The target was a MIP18 family-like domain-containing protein from Betaproteobacteria.

Target sequence: MTKEAAAASDRSALDEEQVRDVLRQVIDPEVGRDIVSLGLVYRVEVAPGSLVIEMTMTSPACPMGDMIVDDVHAALARVLPDTIGPDIRLVWEPPWNPSMMDEATKQHFGWTPE

The site combined several loops with neighbouring helices, and the binder was an antibody Fv.

Starting design: VH: QVQLVQSGAEVKKPGASVKVSCKASGYTFTSQNINWMRQAPGQGLEWMGWISDVSGYTTYADKFQGRVTFTLDTSISTAYMELSRLRSDDTAVYYCARLPGPDIFVTALAIWGQGTLVTVSS VL: DVVMTQSPLSLPVTLGQPASISCRSSQSLKEILGVIYLHWYLQKPGQSPQLLIYEVSKRFSGVPDRFSGSGSGTDFTLKISRVEAEDVGVYYCMQRDQGRSTFGQGTKLEIK

Computed backbone of the complex, before any changes:
Amino acid sequence: MTKEAAAASDRSALDEEQVRDVLRQVIDPEVGRDIVSLGLVYRVEVAPGSLVIEMTMTSPACPMGDMIVDDVHAALARVLPDTIGPDIRLVWEPPWNPSMMDEATKQHFGWTPE
Amino acid sequence: QVQLVQSGAEVKKPGASVKVSCKASGYTFTSQNINWMRQAPGQGLEWMGWISDVSGYTTYADKFQGRVTFTLDTSISTAYMELSRLRSDDTAVYYCARLPGPDIFVTALAIWGQGTLVTVSS
Amino acid sequence: DVVMTQSPLSLPVTLGQPASISCRSSQSLKEILGVIYLHWYLQKPGQSPQLLIYEVSKRFSGVPDRFSGSGSGTDFTLKISRVEAEDVGVYYCMQRDQGRSTFGQGTKLEIK
């Protein structure tokens, strides 16, 4: 048991920002940026014994949804207690749009509001 | 710097299988797809598919579906490509490749292994 | 699957002269956030492929400015303003669409 793993096992719950930090490890392979920077993570709900994540894709036609969801599960499994099975929900409302990206990502793509 | 180092050349008989390794060094796996390509002698590059280095999720090119398997051993930062039921026209150099590390925002395969020659002959 | 067709397949060039390589896709390449995922690689003799141009027109780090890329829709072009001896090799375009990739057949550039 590493020192970091022992510290994680002593926590009673993660907060939303810690969950989002884990999710920054998940890259959308079509775009090449993490799902948090892209604004794809709509809601993180942390409660005793439960974690709900509502997230979307840049397009409903994106074939990468299953892969990204699998990566979310794998990334969370590294830091969550075995007793928490995260509920990952792919949602399509509101439709994602580029204004939801963080400022650095908008700048990288040269995106400006219409 | 991230490097991909592949296993050495192999000689196989038709009908056998080969397993090529691709070890990442310089960084641990970083949620980048490890892509596999091959190149038969005197021929062009051919994409075989990819594997997520986080979840192990795989996508295979239609041509190789059913004969190729990609796997990971994340404890040693190594991806594997296994090709079964080998034929003489599977003789090729096999490459792994990935996107650059997380500090470089490039959407193309910039880091390539050195290649692994697999020769299939009777 | 998107088919990428390169022309010419063989390109003999005199040192110091320009070269142009065409890559044509079987269907219009998708834009994601205004970006087309079309890339150019050079494979020098005996070496692994190396990235030259990504996202149609962006030069990868360390690539000389004599290399440029352009195009949209189905038609893409790699240009070398002045060919040098070190430019010898096979050039490939590559596209990515819906997690699947395809290469062009390659263009062999030689010094004549």
């Amino acid at each position: 048991m590493t020192k970091e793993a022992a510290a994680a096992s002593d926590r009673s719950a993660l907060d939303e920002e810690q969950v989002r930090d884990v999710l920054r490890q998940v890259i959308d392979p079509e775009v090449g940026r993490d799902i948090v920077s892209l604004g794809l993570v709509y809601r993180v709900e942390v409660a005793p014994g439960s974690l709900v994540i509502e997230m979307t894709m840049t397009s409903p036609a994106c074939p990468m949804g299953d892969m990204i969801v699998d990566d979310v599960h794998a990334a969370l499994a590294r830091v969550l207690p075995d007793t928490i099975g995260p509920d990952i929900r792919l949602v399509w409302e509101p439709p994602w749009n580029p204004s939801m990206m963080d400022e650095a990502t908008k700048q990288h793509f040269g995106w400006t509001p219409e | 710097q991230v490097q991909l180092v592949q296993s050495g050349a192999e000689v196989k008989k038709p009908g056998a299988s080969v397993k090529v390794s691709c070890k990442a060094s310089g960084y641990t796996f970083t949620s980048q797809n490890i892509n596999w390509m091959r190149q038969a002698p005197g021929q062009g590059l051919e994409w075989m598919g990819w594997i997520s280095d986080v979840s192990g999720y795989t996508t295979y090119a239609d041509k190789f579906q059913g004969r190729v398997t990609f796997t990971l051993d994340t404890s040693i930062s190594t991806a594997y490509m296994e090709l079964s039921r080998l034929r003489s026209d599977d003789t090729a150099v096999y490459y792994c490749a990935r996107l650059p590390g997380p500090d470089i925002f490039v959407t193309a395969l910039a880091i390539w292994g050195q290649g692994t020659l697999v020769t299939v002959s009777s | 699957d998107v088919v990428m067709t390169q022309s010419p397949l063989s390109l003999p060039v005199t040192l110091g002269q320009p070269a142009s390589i065409s890559c044509r896709s079987s269907q219009s390449l998708k834009e994601i956030l205004g970006v087309i995922y079309l890339h150019w690689y050079l494979q020098k003799p005996g070496q692994s492929p190396q990235l030259l141009i990504y996202e149609v027109s962006k030069r990868f780090s360390g690539v000389p400015d004599r290399f440029s890329g352009s195009g949209s829709g189905t038609d893409f072009t790699l240009k070398i303003s002045r060919v040098e001896a070190e430019d010898v090799g096979v050039y490939y375009c590559m596209q990515r669409d819906q997690g699947r990739s395809t290469f062009g057949q390659g263009t062999k550039l030689e010094i004549k």

Residues are numbered sequentially along each chain, with no antibody numbering scheme, and binder residues are marked VH or VL. The site included a target loop running from Ile27 to Arg33, a helix bearing Met67 among the acidic Asp66, Asp70 and Asp71, and a largely hydrophobic patch containing Trp96, Pro98, Met101, His108 and Phe109. In the starting design, CDR-H2 lay against the acidic helix, CDR-L1 and CDR-H3 reached the hydrophobic patch, and both chains met the loop. All structures and binding effects described here were predicted by computation, and none should be taken as an experimental result.

Each mutant was made from, and compared with, the best design at that point, called the parent sequence.

## Mutant 1: VH F105L

VH F105L, in CDR-H3, was predicted to diminish binding and was not kept. The phenylalanine had rested against target Arg33, His108 and Phe109, whereas the leucine mutant could not be placed reliably on the target. Leucine is hydrophobic but lacks a flat ring to lay against arginine and aromatic side chains, which may have been the cost.

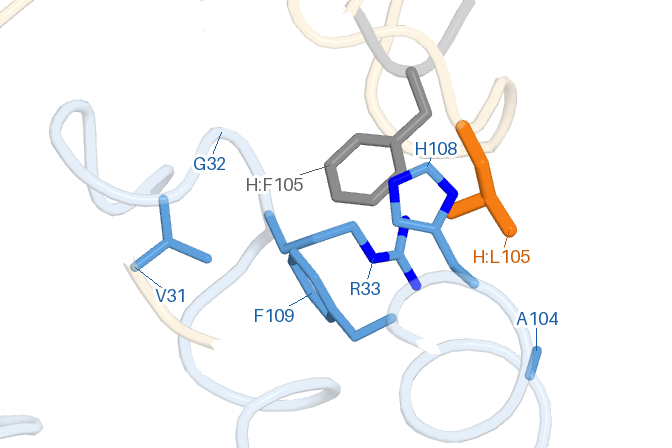
VH F105L is shown with the old side chain in gray, the new one in orange and target residues, including Arg33, His108 and Phe109, in blue. Throughout, dashed lines are the polar contacts of just the one model drawn; the text goes by what most predictions agree on, which may be fewer bonds.

## Mutant 2: VH S55D

The CDR-H2 mutant VH S55D underperformed badly in silico and was set aside. Serine had sat against target Asp70 and Asp71, hydrogen bonding to Asp71 through both its backbone and its hydroxyl. No dependable model of the mutant complex emerged. Aspartate was probably too large for this close approach, and its negative charge would be expected to add repulsion.

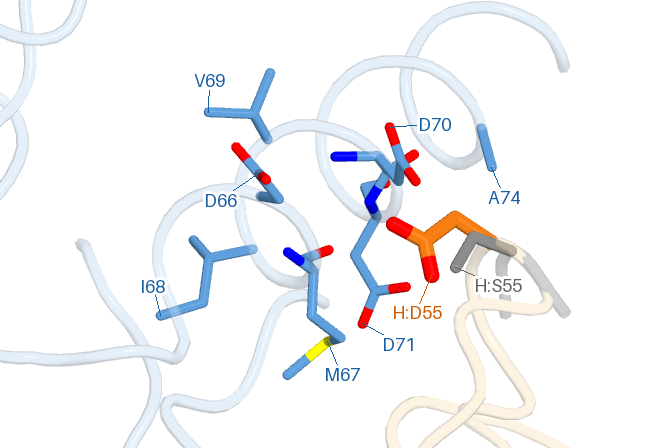
VH S55D is overlaid on the parent sequence's pose, beside target Asp66, Met67, Asp70 and Asp71.

## Mutant 3: VL L33I/Y37F

Together, the CDR-L1 mutations VL L33I/Y37F were predicted to boost binding, and both entered the parent sequence. VL Ile33 kept the leucine's contacts with target Trp96, Pro98 and Phe109 while exchanging Val31 for Met101. VL Tyr37 had touched target Glu30 and hydrogen bonded to its backbone; the phenylalanine instead met target Val31 and Phe109.

Elsewhere, VH Trp50 gained contact with target Pro29 and VH Thr107 with target Phe109, while VH Ser52 lost its packing against target Met67. A better hydrophobic fit plausibly outweighed the lost hydrogen bond, but neither mutation was tested alone, so the credit belonged to the pair.

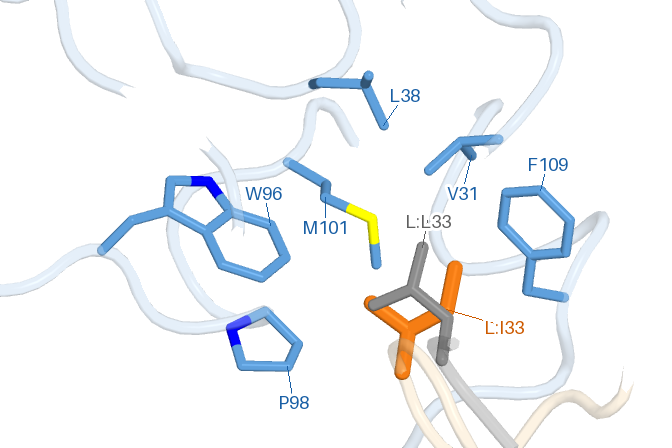
VL L33I is shown among target Val31, Trp96, Pro98, Met101 and Phe109.

## Mutant 4: VH S31Q/P102Q

VH S31Q/P102Q was predicted to be roughly neutral, and the parent sequence stayed as it was. In CDR-H1, VH Ser31 only grazed target Gln25 and Ile27 at this stage, and glutamine did no more. In CDR-H3, VH Gln102 preserved the proline's backbone hydrogen bond to target Arg33 and also bonded to it through the side chain.

Nearby, VH Phe105 gained contact with target Phe109 but lost Ala104 and its backbone hydrogen bond to His108. These gains and losses may have cancelled, although the separate effects of the mutations remained unknown.

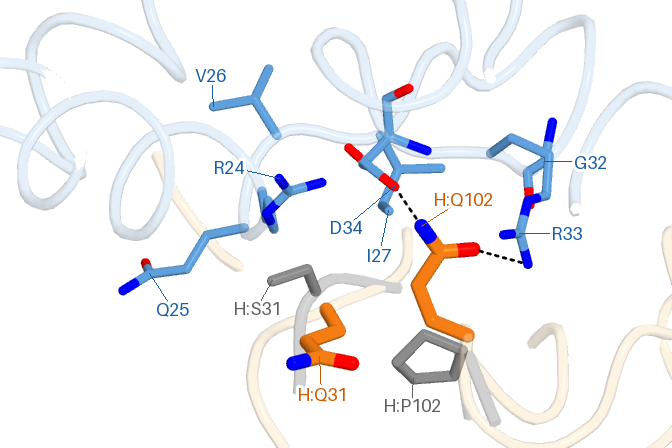
VH S31Q/P102Q is shown with target Gln25, Ile27, Gly32 and Arg33.

## Mutant 5: VH S55Y

A strongly deleterious effect was predicted for VH S55Y, which was dropped. The serine had fitted closely against target Asp70 and Asp71, and with tyrosine no trustworthy binding arrangement was found. Since an uncharged ring also fared poorly here, charge was unlikely to be the whole explanation for aspartate. Both results suggested a need for a small residue with its hydroxyl close to the backbone.

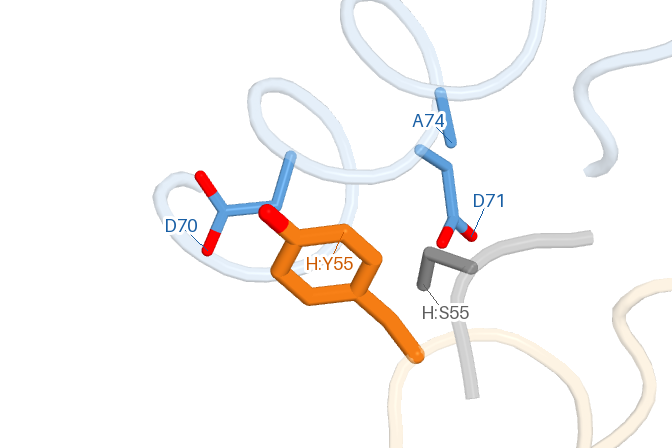
VH S55Y is shown next to target Asp70, Asp71 and Ala74.

## Mutant 6: VH D53P

VH D53P outperformed the parent sequence in silico and was carried forward. The contacts did not explain why: aspartate and proline each merely brushed target Arg78, and the only other change was that VH Phe105 lost contact with target Ala104. Proline may have steadied CDR-H2 by restricting its backbone, and removing a negative charge from a loop facing an acidic helix may also have helped.

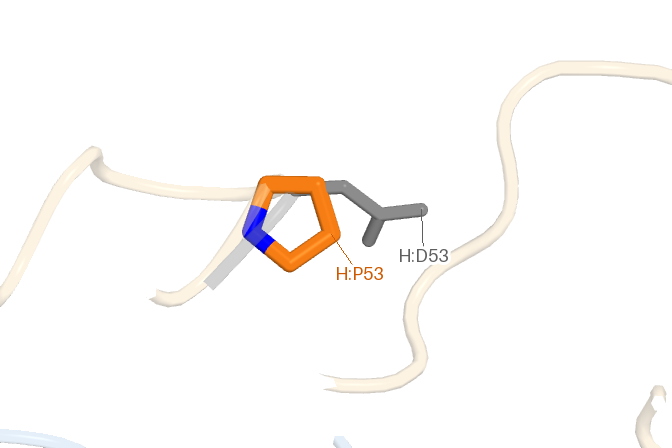
VH D53P is shown with no target residue near enough to be drawn.

## Mutant 7: VH S31T/VL F37N

By the score, VH S31T/VL F37N was far inferior, and neither mutation was retained. In the model of the current parent sequence, VH Ser31 lay against target Gln25 and Ile27 and hydrogen bonded to the Gln25 backbone, while VL Phe37 covered target Val31. The mutant's placement was too uncertain to assign contacts. Threonine's extra methyl group could have crowded its neighbours, or polar asparagine could have suited the valine poorly, but the pairing left the cause unresolved.

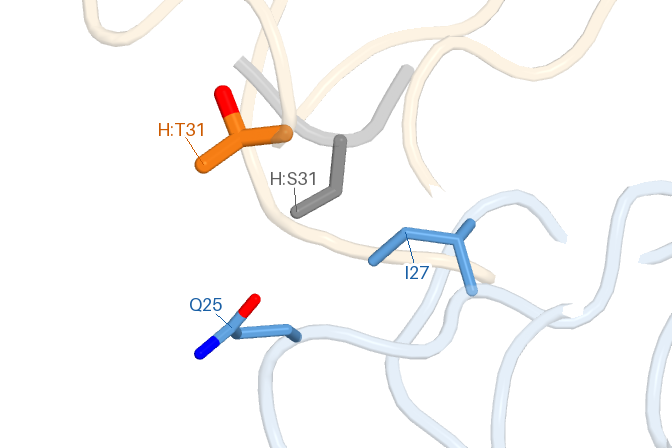
VH S31T is superimposed on the parent sequence's pose, near target Gln25 and Ile27.

## Mutant 8: VH N33D

The CDR-H1 mutation VH N33D was predicted to be harmful and was discarded. Asparagine had made glancing contact with target Pro29 and Met67, and aspartate skimmed only Pro29. VH Ser31 also lost its packing against target Ile27, and VL Arg96 its hydrogen bond to the backbone of target Glu30. Because the side chains are similar in size, the likelier difficulty was a charge placed beside nonpolar residues without a partner.

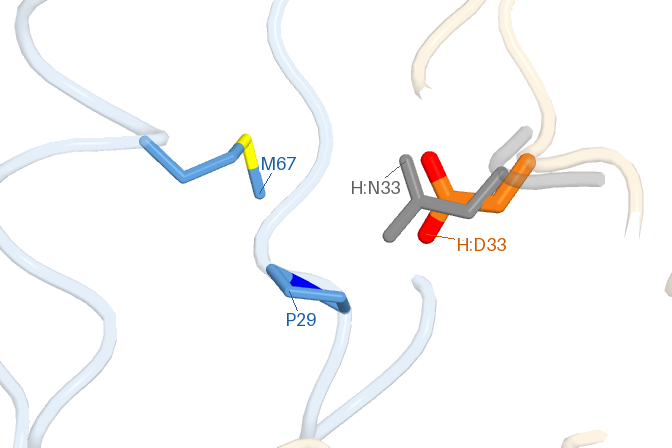
VH N33D is shown with target Pro29 and Met67.

## Mutant 9: VH I104D

VH I104D, in CDR-H3, was predicted to be beneficial and became part of the parent sequence. Isoleucine had made no consistent contact with the target. Aspartate came just within reach of target Arg33, and the adjacent VH Phe105 regained target Ala104. Attraction to the positively charged arginine was a reasonable explanation, though the contact was marginal and no salt bridge was seen.

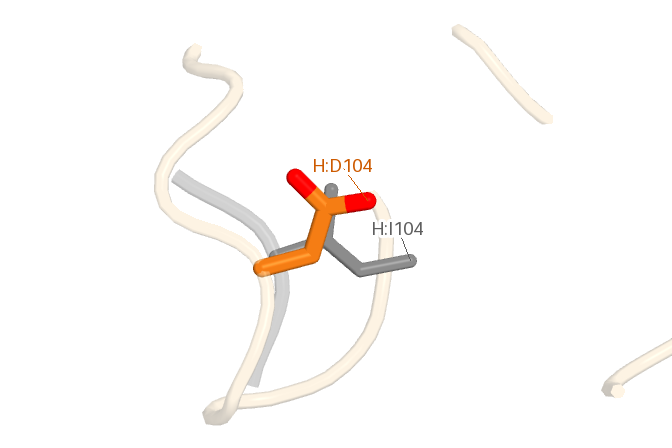
VH I104D is shown without target residues, none being close enough to draw.

## Mutant 10: VH N33Y

With VH N33Y, the design underperformed in silico, so asparagine stayed. Where asparagine had scarcely reached the target, tyrosine packed against Ile27, Pro29 and Met67 and hydrogen bonded to Asp71 and the Ile27 backbone. The only contact lost was the hydrogen bond from VL Lys58 to the backbone of target His108.

The richer contacts did not account for the outcome. Fitting a large ring here may have strained the rest of the interface.

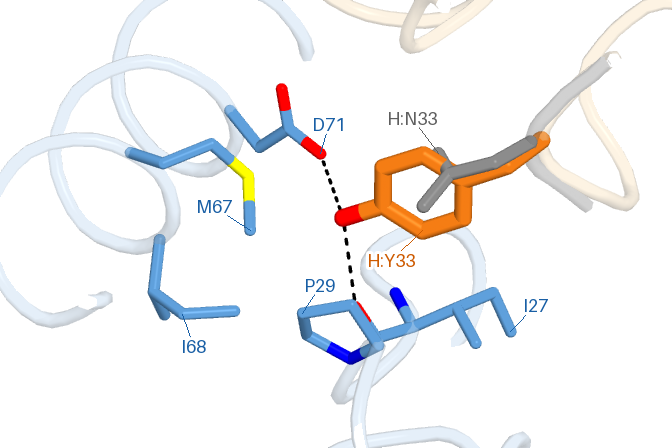
VH N33Y is shown among target Ile27, Pro29, Met67 and Asp71.

## Mutant 11: VL Y54H

The framework mutation VL Y54H was predicted to diminish binding and was left out. Tyrosine had lightly touched target His108, while histidine made no stable target contact. VL Glu55 lost its packing against target Phe109 and VL Lys58 its hydrogen bond to the target His108 backbone, although VL Phe37 picked up target Glu30. The tyrosine may have mattered mainly by holding the adjoining CDR-L2 in position.

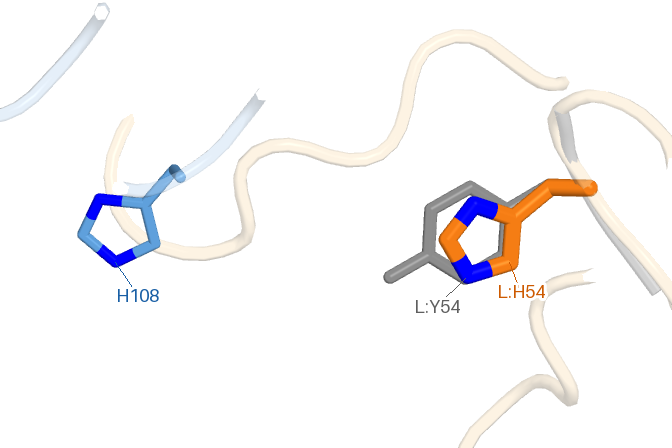
VL Y54H is shown beside target His108.

## Mutant 12: VH S52F

VH S52F was predicted to be very harmful and went no further. This CDR-H2 serine had hydrogen bonded to target Asp71. Phenylalanine gave up that bond and pressed against target Pro29, Met67 and Asp71. Meanwhile, VH Gln32 lost target Ile27, VH Tyr57 lost target Asp66, and VH Phe105 exchanged target Ala104 for Phe109. The ring probably acted as a wedge in a narrow space, covering a carboxylate to which it could offer no hydrogen bond.

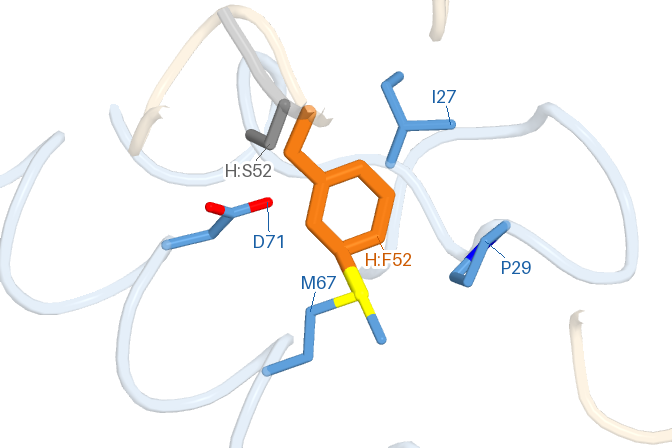
VH S52F is shown with target Ile27, Pro29, Met67 and Asp71.

## Mutant 13: VH F105Q/VL Q98I

The combination VH F105Q/VL Q98I was inferior by the score, leaving the parent sequence unchanged. VH Gln105 kept contact with target Arg33 and His108, including its own backbone's hydrogen bond to His108, but lost Ala104 and Thr105. In CDR-L3, VL Ile98 still met target Pro63 but lacked the backbone hydrogen bond that glutamine had made to target Glu30. The bond between VH Pro102 and target Arg33 also disappeared.

The result agreed with the preference for a ring suggested by VH F105L, though either mutation could have been responsible.

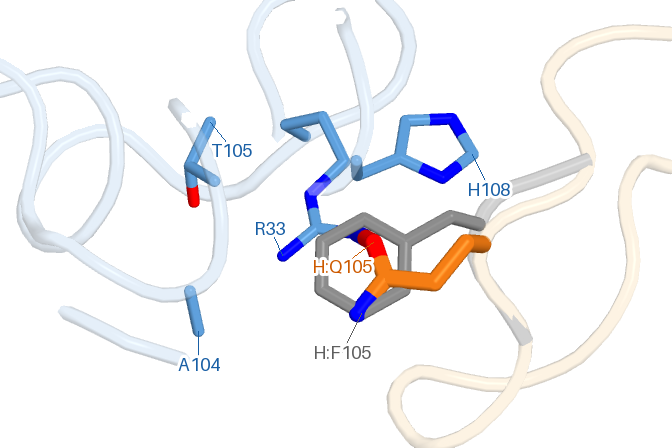
VH F105Q is shown near target Arg33, Ala104, Thr105 and His108.

## Mutant 14: VH S52N

Predicted binding diminished sharply with VH S52N, and serine was retained. Asparagine kept the hydrogen bond to target Asp71 and added contact with target Met67, while VL Phe37 gained target Glu30, so the contacts alone offered no explanation. Taken with VH S52F, the result suggested that this position had little room for anything larger than serine, even a residue able to hydrogen bond.

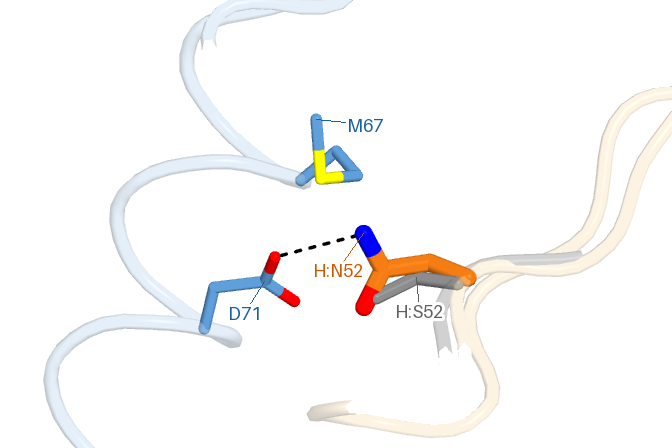
VH S52N is shown next to target Met67 and Asp71.

## Mutant 15: VL V35L

VL V35L, in CDR-L1, was predicted to be deleterious and was not adopted. Valine and leucine both lay against target Phe109, but the surrounding contacts shifted. VH Phe105 gained target Phe109 while losing Ala104 and its backbone hydrogen bond to His108. VL Glu55 lost target Phe109, and VL Phe37 gained target Glu30. The longer side chain may have disturbed the way both chains fitted around the target's phenylalanine.

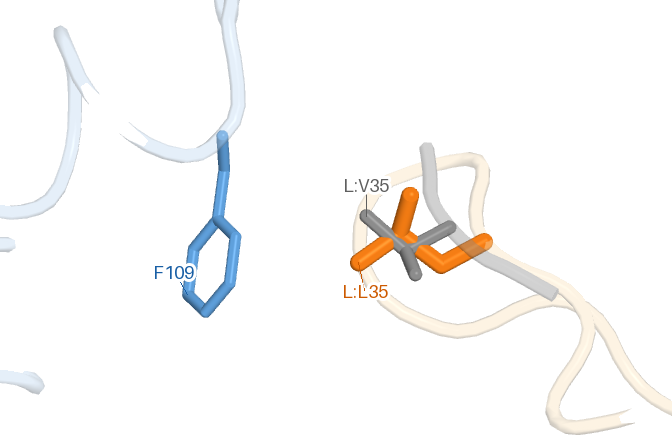
VL V35L is shown beside target Phe109.

## The resulting design

The best design overall was mutant 9, which carried VH D53P/I104D and VL L33I/Y37F. It far outperformed the starting design in silico, and its interface was predicted with confidence.

Final design: VH: QVQLVQSGAEVKKPGASVKVSCKASGYTFTSQNINWMRQAPGQGLEWMGWISPVSGYTTYADKFQGRVTFTLDTSISTAYMELSRLRSDDTAVYYCARLPGPDDFVTALAIWGQGTLVTVSS VL: DVVMTQSPLSLPVTLGQPASISCRSSQSLKEIIGVIFLHWYLQKPGQSPQLLIYEVSKRFSGVPDRFSGSGSGTDFTLKISRVEAEDVGVYYCMQRDQGRSTFGQGTKLEIK

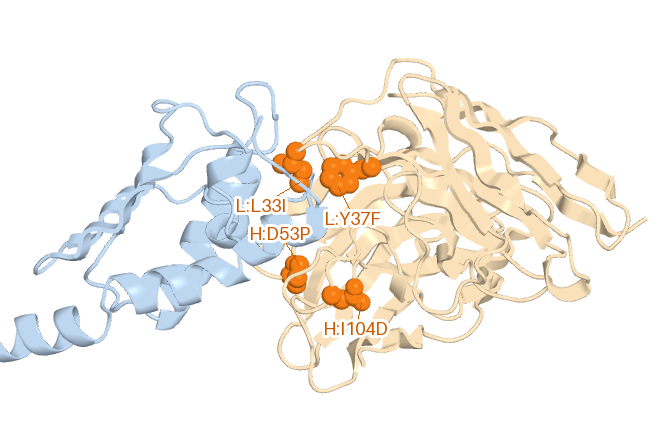
The whole final complex is shown with the target in pale blue, the binder in pale orange and the side chains that differ from the start as orange spheres.

## What the predictions favored

At the target's acidic helix, the predictions favored small hydrogen bond donors. VH Ser52 and VH Ser55 both bonded to target Asp71, and every larger replacement, whether aromatic, amide or acidic, carried a heavy predicted penalty. Bulk sat at the flanking positions, which were not varied: VH Trp50 covered target Pro29, Met64 and Met67, and VH Tyr57 lay along target Asp66, Met67 and Asp70. Proline was preferred to aspartate at VH position 53.

Around the hydrophobic patch, they favored nonpolar side chains of particular shapes. VL Ile33 against target Trp96, Pro98, Met101 and Phe109 was favored jointly with VL Phe37 against target Val31. Valine suited VL position 35 better than leucine, and the rings of VH Phe105 and VL Tyr54, both near target His108, were preferred to the replacements tried.

Along the target loop, the final model used hydrogen bonds from VH Gln32 and VL Arg96 to the target backbone, and from the backbones of VH Pro102 and VL Gln98 to target Arg33 and Glu30, respectively. A compact, neutral asparagine did best at VH position 33. Added negative charge was favored at VH position 104, near target Arg33, but disfavored at VH positions 33 and 55. Above all, the predictions argued against enlarging closely fitted residues to gain contacts, particularly the serines facing target Asp71.